Client: The target is an integrase DNA-binding domain-containing protein from Xanthomonadales.

Target sequence: MSSALTKRIVLTAEPRDRPYELRDAQVRGLILRVQPSGHKAWIVTWAHGKRRTLGSVEHLTLDQARDQARQAVAEYVQSGLPALAKTKPTSCDVQIARPRMQCL

Starting minibinder: SDLMMVRELERLVEEELPKASDDSDDAVEKIMIMAMRMARRSPFMRRLLRAFREVLKKYPGVKDAVREMLRVVRRFRREAERAAAQ

In silico complex, binder last:
């Protein structure tokens, strides 16, 4: 069973001979990846084989990484669902700066 | 330089010690982030970062940890001063 990460866990995680990962129990899909060089990165995963690096521990606090992971998962879920296209572009008129707008 | 970096880190630790509260790791986080940035560029600062990690493992209380970090950074600062004088 994994536990929630804490600032202390993140700050004290030591590099090892191989890269390794610690999973956050509070935000499903948030991972701390620790490289042998000592570099620590936040990763979000939302499906098998799908992951994205959010940034380094030097730039994102645990709370910021949690917030970004939640946002990324929500964005990817919306992108991955079949969505009906907006069935009609709104009309037209009109020489509108936005390429999709428009109408009457 | 190592000496300039360790002096800057010492100033941060001195500044954070009176703010340290056992309710929050914020002081420790600020200190460790600066130490991590410095350690990218210096083996000396990397040794200091390792010493700070050992302090955090030994001292769960934030005030005690920052107090011990101050002792550690002052020891490293004196080492850097001796090296610069040679």
């Amino acid at each position: 069973m994994s536990s929630a990460l804490t600032k202390r866990i993140v700050l004290t995680a030591e590099p090892r001979d191989r890269p390794y990962e610690l999973r956050d129990a509070q935000v499903r899909g948030l991972i701390l990846r620790v490289q042998p060089s000592g570099h620590k990165a936040w990763i979000v995963t939302w499906a098998h084989g799908k992951r994205r690096t959010l940034g380094s521990v030097e730039h994102l606090t645990l709370d910021q990484a949690r917030d970004q992971a939640r946002q990324a998962v929500a964005e990817y879920v919306q992108s991955g669902l079949p969505a009906l296209a907006k069935t009609k572009p709104t009309s037209c008129d009109v020489q509108i700066a936005r390429p999709r707008m428009q109408c009457l | 330089s190592d000496l300039m970096m360790v002096r800057e880190l010492e100033r941060l630790v001195e500044e954070e010690l009176p703010k340290a509260s056992d309710d929050s790791d914020d002081a420790v986080e600020k200190i460790m982030i600066m130490a991590m940035r410095m350690a990218r560029r210096s083996p000396f600062m990397r040794r200091l970062l390792r010493a700070f990690r050992e302090v955090l493992k030994k001292y769960p209380g934030v005030k005690d940890a920052v107090r011990e970090m101050l002792r550690v950074v002052r020891r490293f600062r004196r080492e850097a001063e001796r090296a610069a004088a040679q």

Consultant: Every structure and binding effect discussed here is predicted, not measured.

Client: Does changing the binder's tyrosine 59 to glutamine help or harm binding?

Consultant: Neither, really, by prediction. Both residues hydrogen-bond to target Arg8 through their backbone, which may explain the tolerance. Elsewhere, binder Asp25 gains packing against target Arg8, while binder Arg53 leaves target Thr12. The starting design remains the current lead.

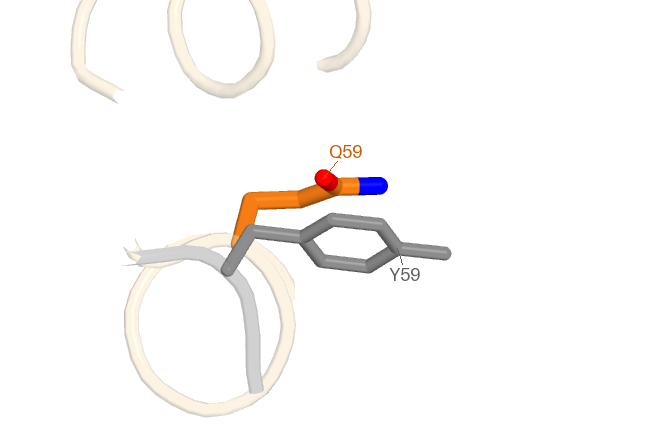
Tyrosine 59 to glutamine, with the old side chain gray and the new orange; target residues, blue in close-ups, are too distant to appear here. Dashes in these pictures mark polar contacts in a single prediction; the discussion ignores those that don't recur across predictions.

Client: Could methionine 36 to isoleucine give a tighter hold?

Consultant: No, a looser hold is predicted. Met36, on the binder's second helix, rests against target Leu11 and Val57, and the mutant cannot be placed reliably. A shorter, branched side chain may fit that nonpolar patch poorly.

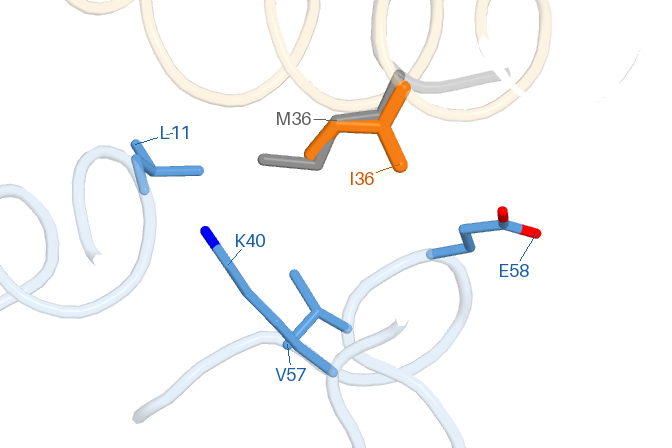
Methionine 36 to isoleucine, with target Leu11, Lys40, Val57 and Glu58.

Client: What is the expected outcome of proline 60 to glutamine?

Consultant: Likely comparable to the current lead, so proline stays. This loop position keeps its backbone hydrogen bond to target Arg8, an interaction that apparently does not require the proline ring.

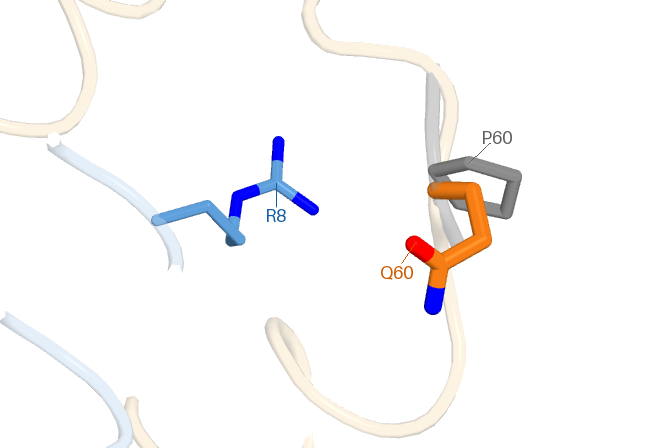
Proline 60 to glutamine, with target Arg8.

Client: Hypothetically, would methionine 36 to threonine make binding worse or better?

Consultant: Much worse, in the prediction. No dependable bound arrangement emerges. Threonine branches near the backbone like isoleucine, but is smaller and polar, so it probably covers target Leu11 and Val57 even less well.

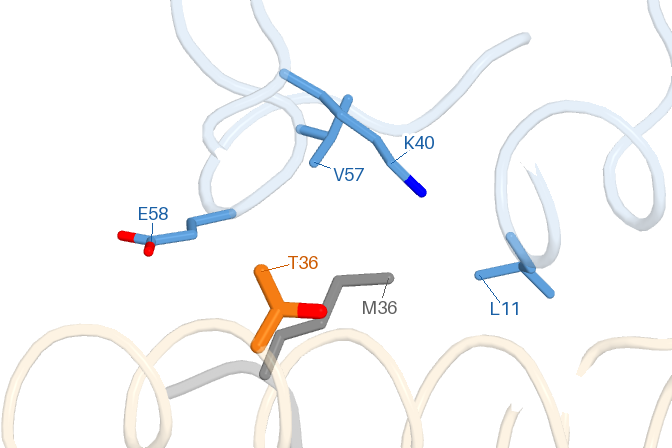
Methionine 36 to threonine, with target Leu11, Lys40, Val57 and Glu58.

Client: Tell me plainly whether serine 21 to arginine helps or harms.

Consultant: Neither, as modelled. Neither residue makes a lasting target contact from this binder loop, so the added charge seems to find no partner. Serine stays.

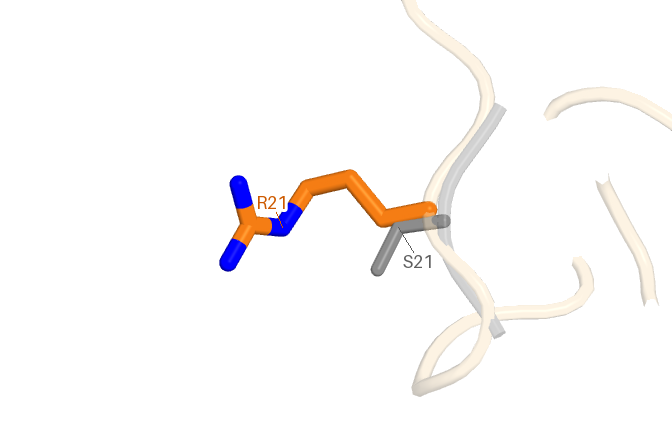
Serine 21 to arginine, with no target residue close enough to show.

Client: Could glycine 61 to aspartate tighten the hold?

Consultant: Yes, a tighter hold is predicted, and this mutant becomes the current lead. Both loop residues only graze target Arg8. Elsewhere, binder Glu29 gains a hydrogen bond to the backbone of target Leu62, and binder Arg53 loses its packing against target Thr12. A negative charge near Arg8 may help, though no salt bridge appears.

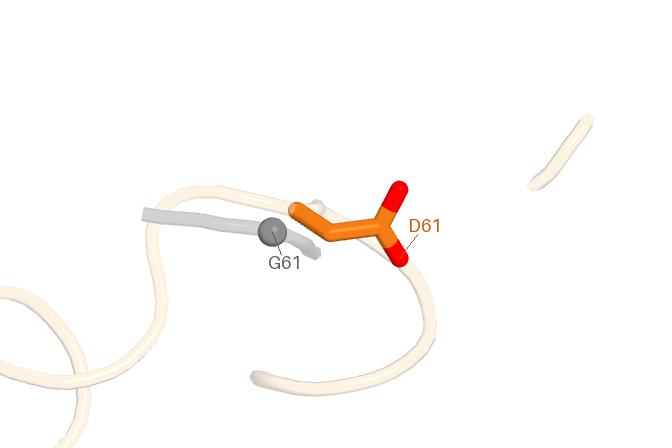
Glycine 61 to aspartate, with no target residue close enough to show.

Client: Report the expected outcome of leucine 56 to glutamate.

Consultant: Likely greatly impaired relative to the current lead. Leu56, on the binder's third helix, lies against target Arg8 and Thr12 and hydrogen-bonds to Arg8 through its backbone. The mutant has no trustworthy placement, suggesting that this spot needs nonpolar packing despite the positive charge nearby.

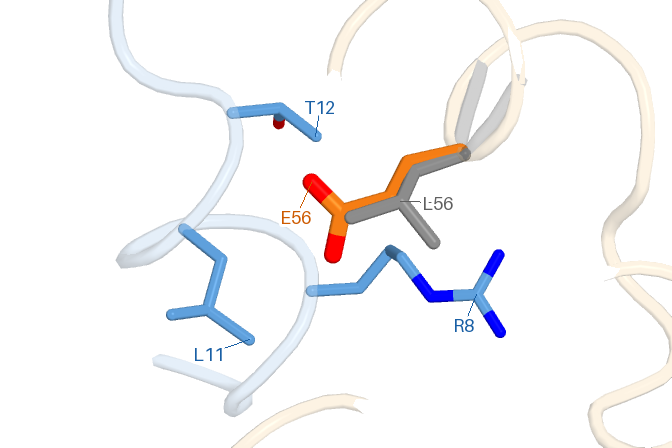
Leucine 56 to glutamate, overlaid on the earlier design's pose, with target Arg8, Leu11 and Thr12.

Client: Would glutamate 29 to phenylalanine make binding worse or better?

Consultant: Far worse, by prediction. Binder Glu29 forms a salt bridge with target Lys7, hydrogen-bonds to the target backbone at Leu62, and nestles against Lys7, Leu11 and Thr61 there. Phenylalanine can supply neither polar interaction, which may be why the mutant cannot be positioned with confidence.

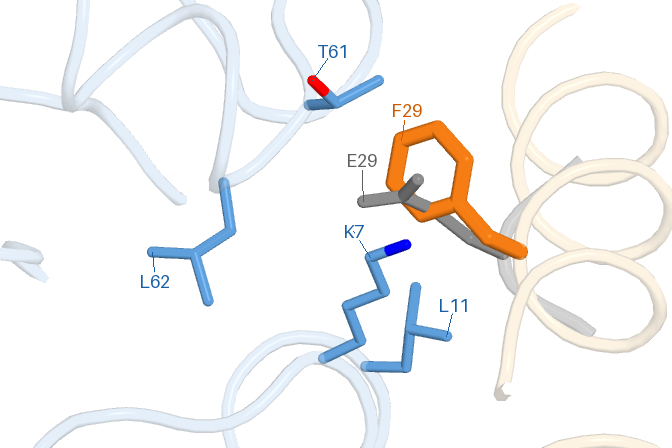
Glutamate 29 to phenylalanine, with target Lys7, Leu11, Thr61 and Leu62.

Client: Does valine 62 to tryptophan help or harm?

Consultant: It harms predicted binding severely, leaving no convincing bound arrangement. Val62, on the binder's fourth helix, only brushes target Arg8, so lost contacts explain little. The bulky ring might crowd the interface or disturb the binder's own packing.

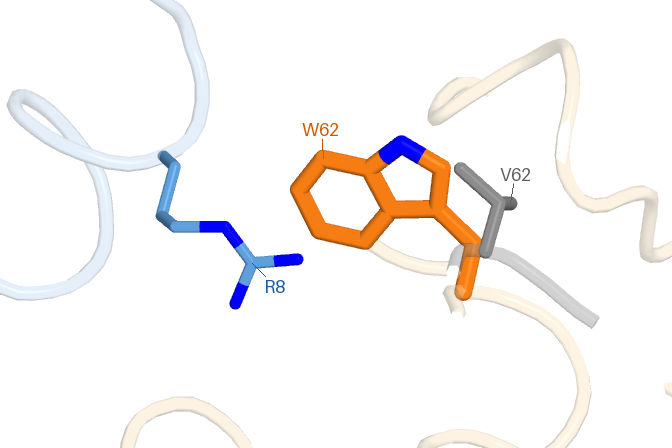
Valine 62 to tryptophan, with target Arg8.

Client: Could glutamate 29 to tyrosine give a tighter hold?

Consultant: No, a much looser hold is expected, and the placement is again uncertain. Tyrosine's hydroxyl can form hydrogen bonds, but an uncharged ring seems a poor substitute for the carboxylate that pairs with target Lys7.

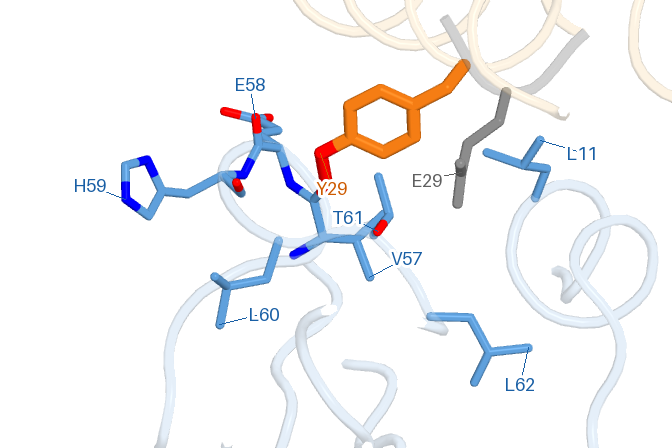
Glutamate 29 to tyrosine, with target Leu11 and the stretch from Val57 to Leu62.

Client: What should I expect from valine 28 to leucine?

Consultant: Likely impaired binding relative to the current lead. Binder Val28 skims target Leu11, and leucine skims Arg8 as well. However, binder Glu29 and Met36 lose their packing against Leu11, as does binder Leu56 against Arg8. The extra bulk may nudge these neighbours off the target.

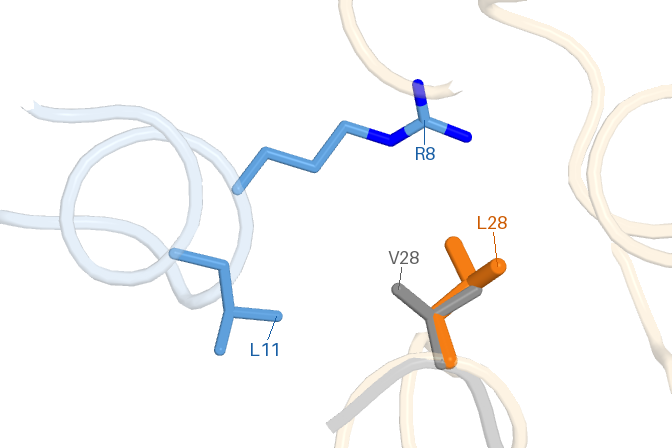
Valine 28 to leucine, with target Arg8 and Leu11.

Client: Hypothetically, is valine 66 to isoleucine worse or better for binding?

Consultant: Better, as computed, so it joins Asp61 in the current lead. The contacts do not explain the gain: neither residue steadily touches the target, and binder Met36 loses its packing against target Leu11. Improved packing of the fourth helix within the binder is one possibility.

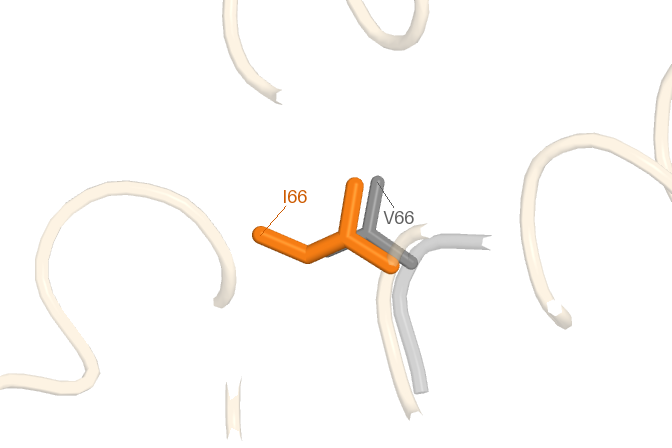
Valine 66 to isoleucine, with no target residue close enough to show.

Client: Tell me whether aspartate 26 to glutamate helps or harms.

Consultant: It harms predicted binding greatly. Binder Asp26 forms a salt bridge with target Lys7, despite sitting near the like-charged target Asp63. Glutamate keeps the charge yet hardly meets Lys7, so one extra carbon apparently puts the acid out of position.

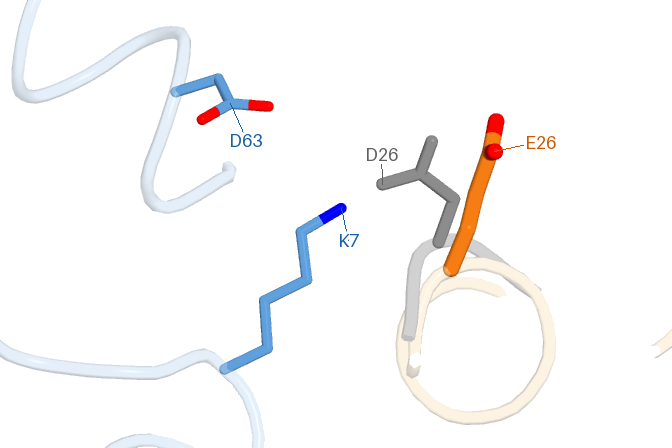
Aspartate 26 to glutamate, with target Lys7 and Asp63.

Client: Could glutamate 29 to threonine tighten the hold?

Consultant: No, the modelled hold is far looser. Threonine only grazes target Leu11, giving up the contacts with target Lys7, Thr61 and Leu62. Binder Asp25 and Asp26 also lose their salt bridges. With a small residue faring as poorly as both aromatics, glutamate's charge and reach probably matter.

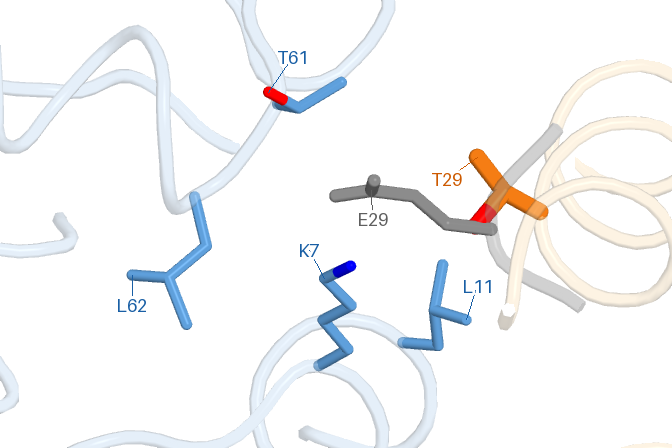
Glutamate 29 to threonine, with target Lys7, Leu11, Thr61 and Leu62.

Client: Report the expected outcome of aspartate 61 to tyrosine.

Consultant: Likely greatly impaired relative to the current lead. Only a faint touch on target Arg8 disappears, which hardly accounts for so large a drop. Aspartate's advantage over both glycine and tyrosine could reflect longer-range attraction or a better loop shape.

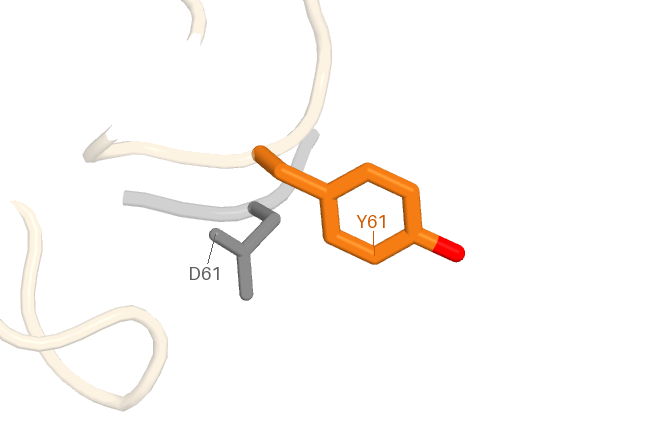
Aspartate 61 to tyrosine, with no target residue close enough to show.

Client: Would lysine 57 to isoleucine make binding worse or better?

Consultant: Neither, by prediction, so lysine stays. Isoleucine still leans on target Thr12 but loses the salt bridge to target Glu14. Binder Glu54 also no longer sits close to Glu14, and less repulsion may offset the loss.

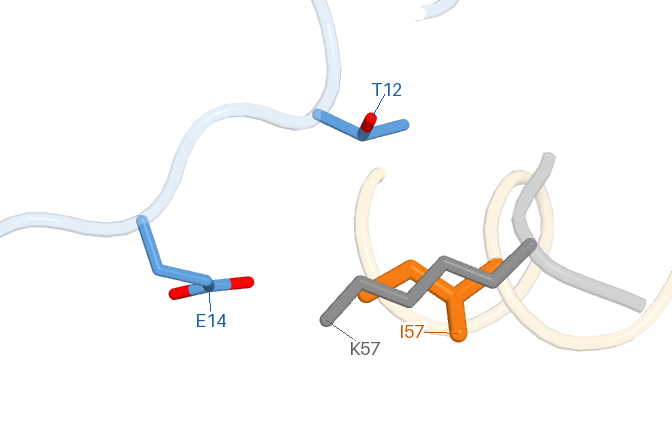
Lysine 57 to isoleucine, with target Thr12 and Glu14.

Client: Plainly, does aspartate 25 to alanine help or harm?

Consultant: It harms computed binding greatly. Alanine still touches target Lys7 but cannot keep the salt bridge to target Arg8. Binder Leu56 also loses its packing against Arg8, and binder Glu29 its hydrogen bond to target Leu62, suggesting that Asp25 steadies the surrounding interface.

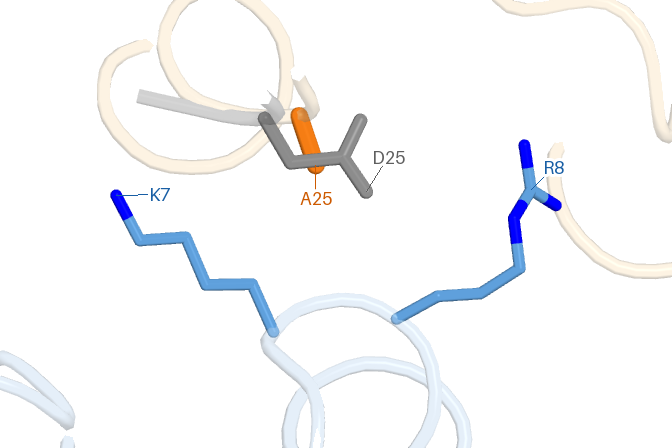
Aspartate 25 to alanine, with target Lys7 and Arg8.

Client: Could isoleucine 33 to methionine give a tighter hold?

Consultant: Yes, a tighter hold is predicted, and the replacement is kept. On the binder's second helix, Ile33 meets only target Glu58, whereas methionine lies along target Glu58, His59, Leu60 and Thr61. Its longer, flexible chain probably follows this loop better, outweighing binder Glu29's lost packing against target Leu11.

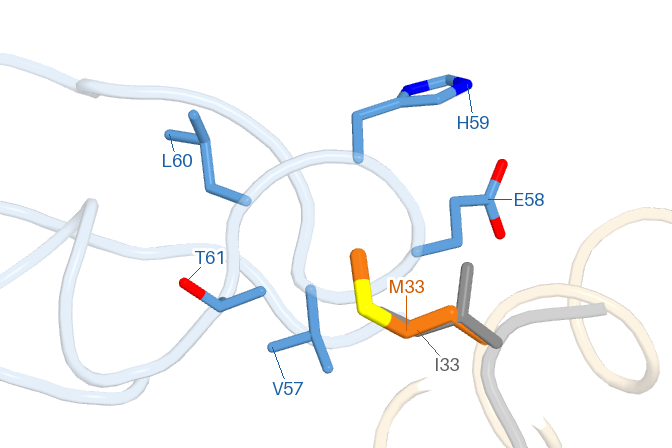
Isoleucine 33 to methionine, with target Val57, Glu58, His59, Leu60 and Thr61.

Client: Which design comes out best overall?

Consultant: The one combining glycine 61 to aspartate, valine 66 to isoleucine and isoleucine 33 to methionine. It is predicted to bind far better than the starting design, with a confidently modelled interface.

Final sequence: SDLMMVRELERLVEEELPKASDDSDDAVEKIMMMAMRMARRSPFMRRLLRAFREVLKKYPDVKDAIREMLRVVRRFRREAERAAAQ

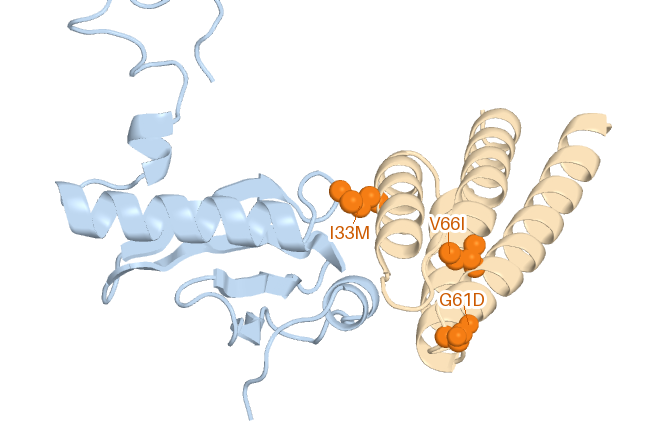
The final complex, with the target pale blue, the binder pale orange and the side chains that differ from the start as orange spheres.

Client: What does this target want from a binder?

Consultant: The predictions favor precisely placed acids facing target Lys7 and Arg8: aspartates at binder positions 25 and 26, and glutamate at 29. They favor flexible methionines at 33 and 36 along the target loop from Val57 to Thr61, and leucine at 56 against target Arg8 and Thr12. Binder Asp61 and Ile66 are also preferred, despite little or no direct contact, while positions 21, 57, 59 and 60 each tolerate the one replacement tried.

They argue against removing those acids, lengthening Asp26, putting short branched residues at 36, making 56 acidic, or adding bulk at 28 or 62.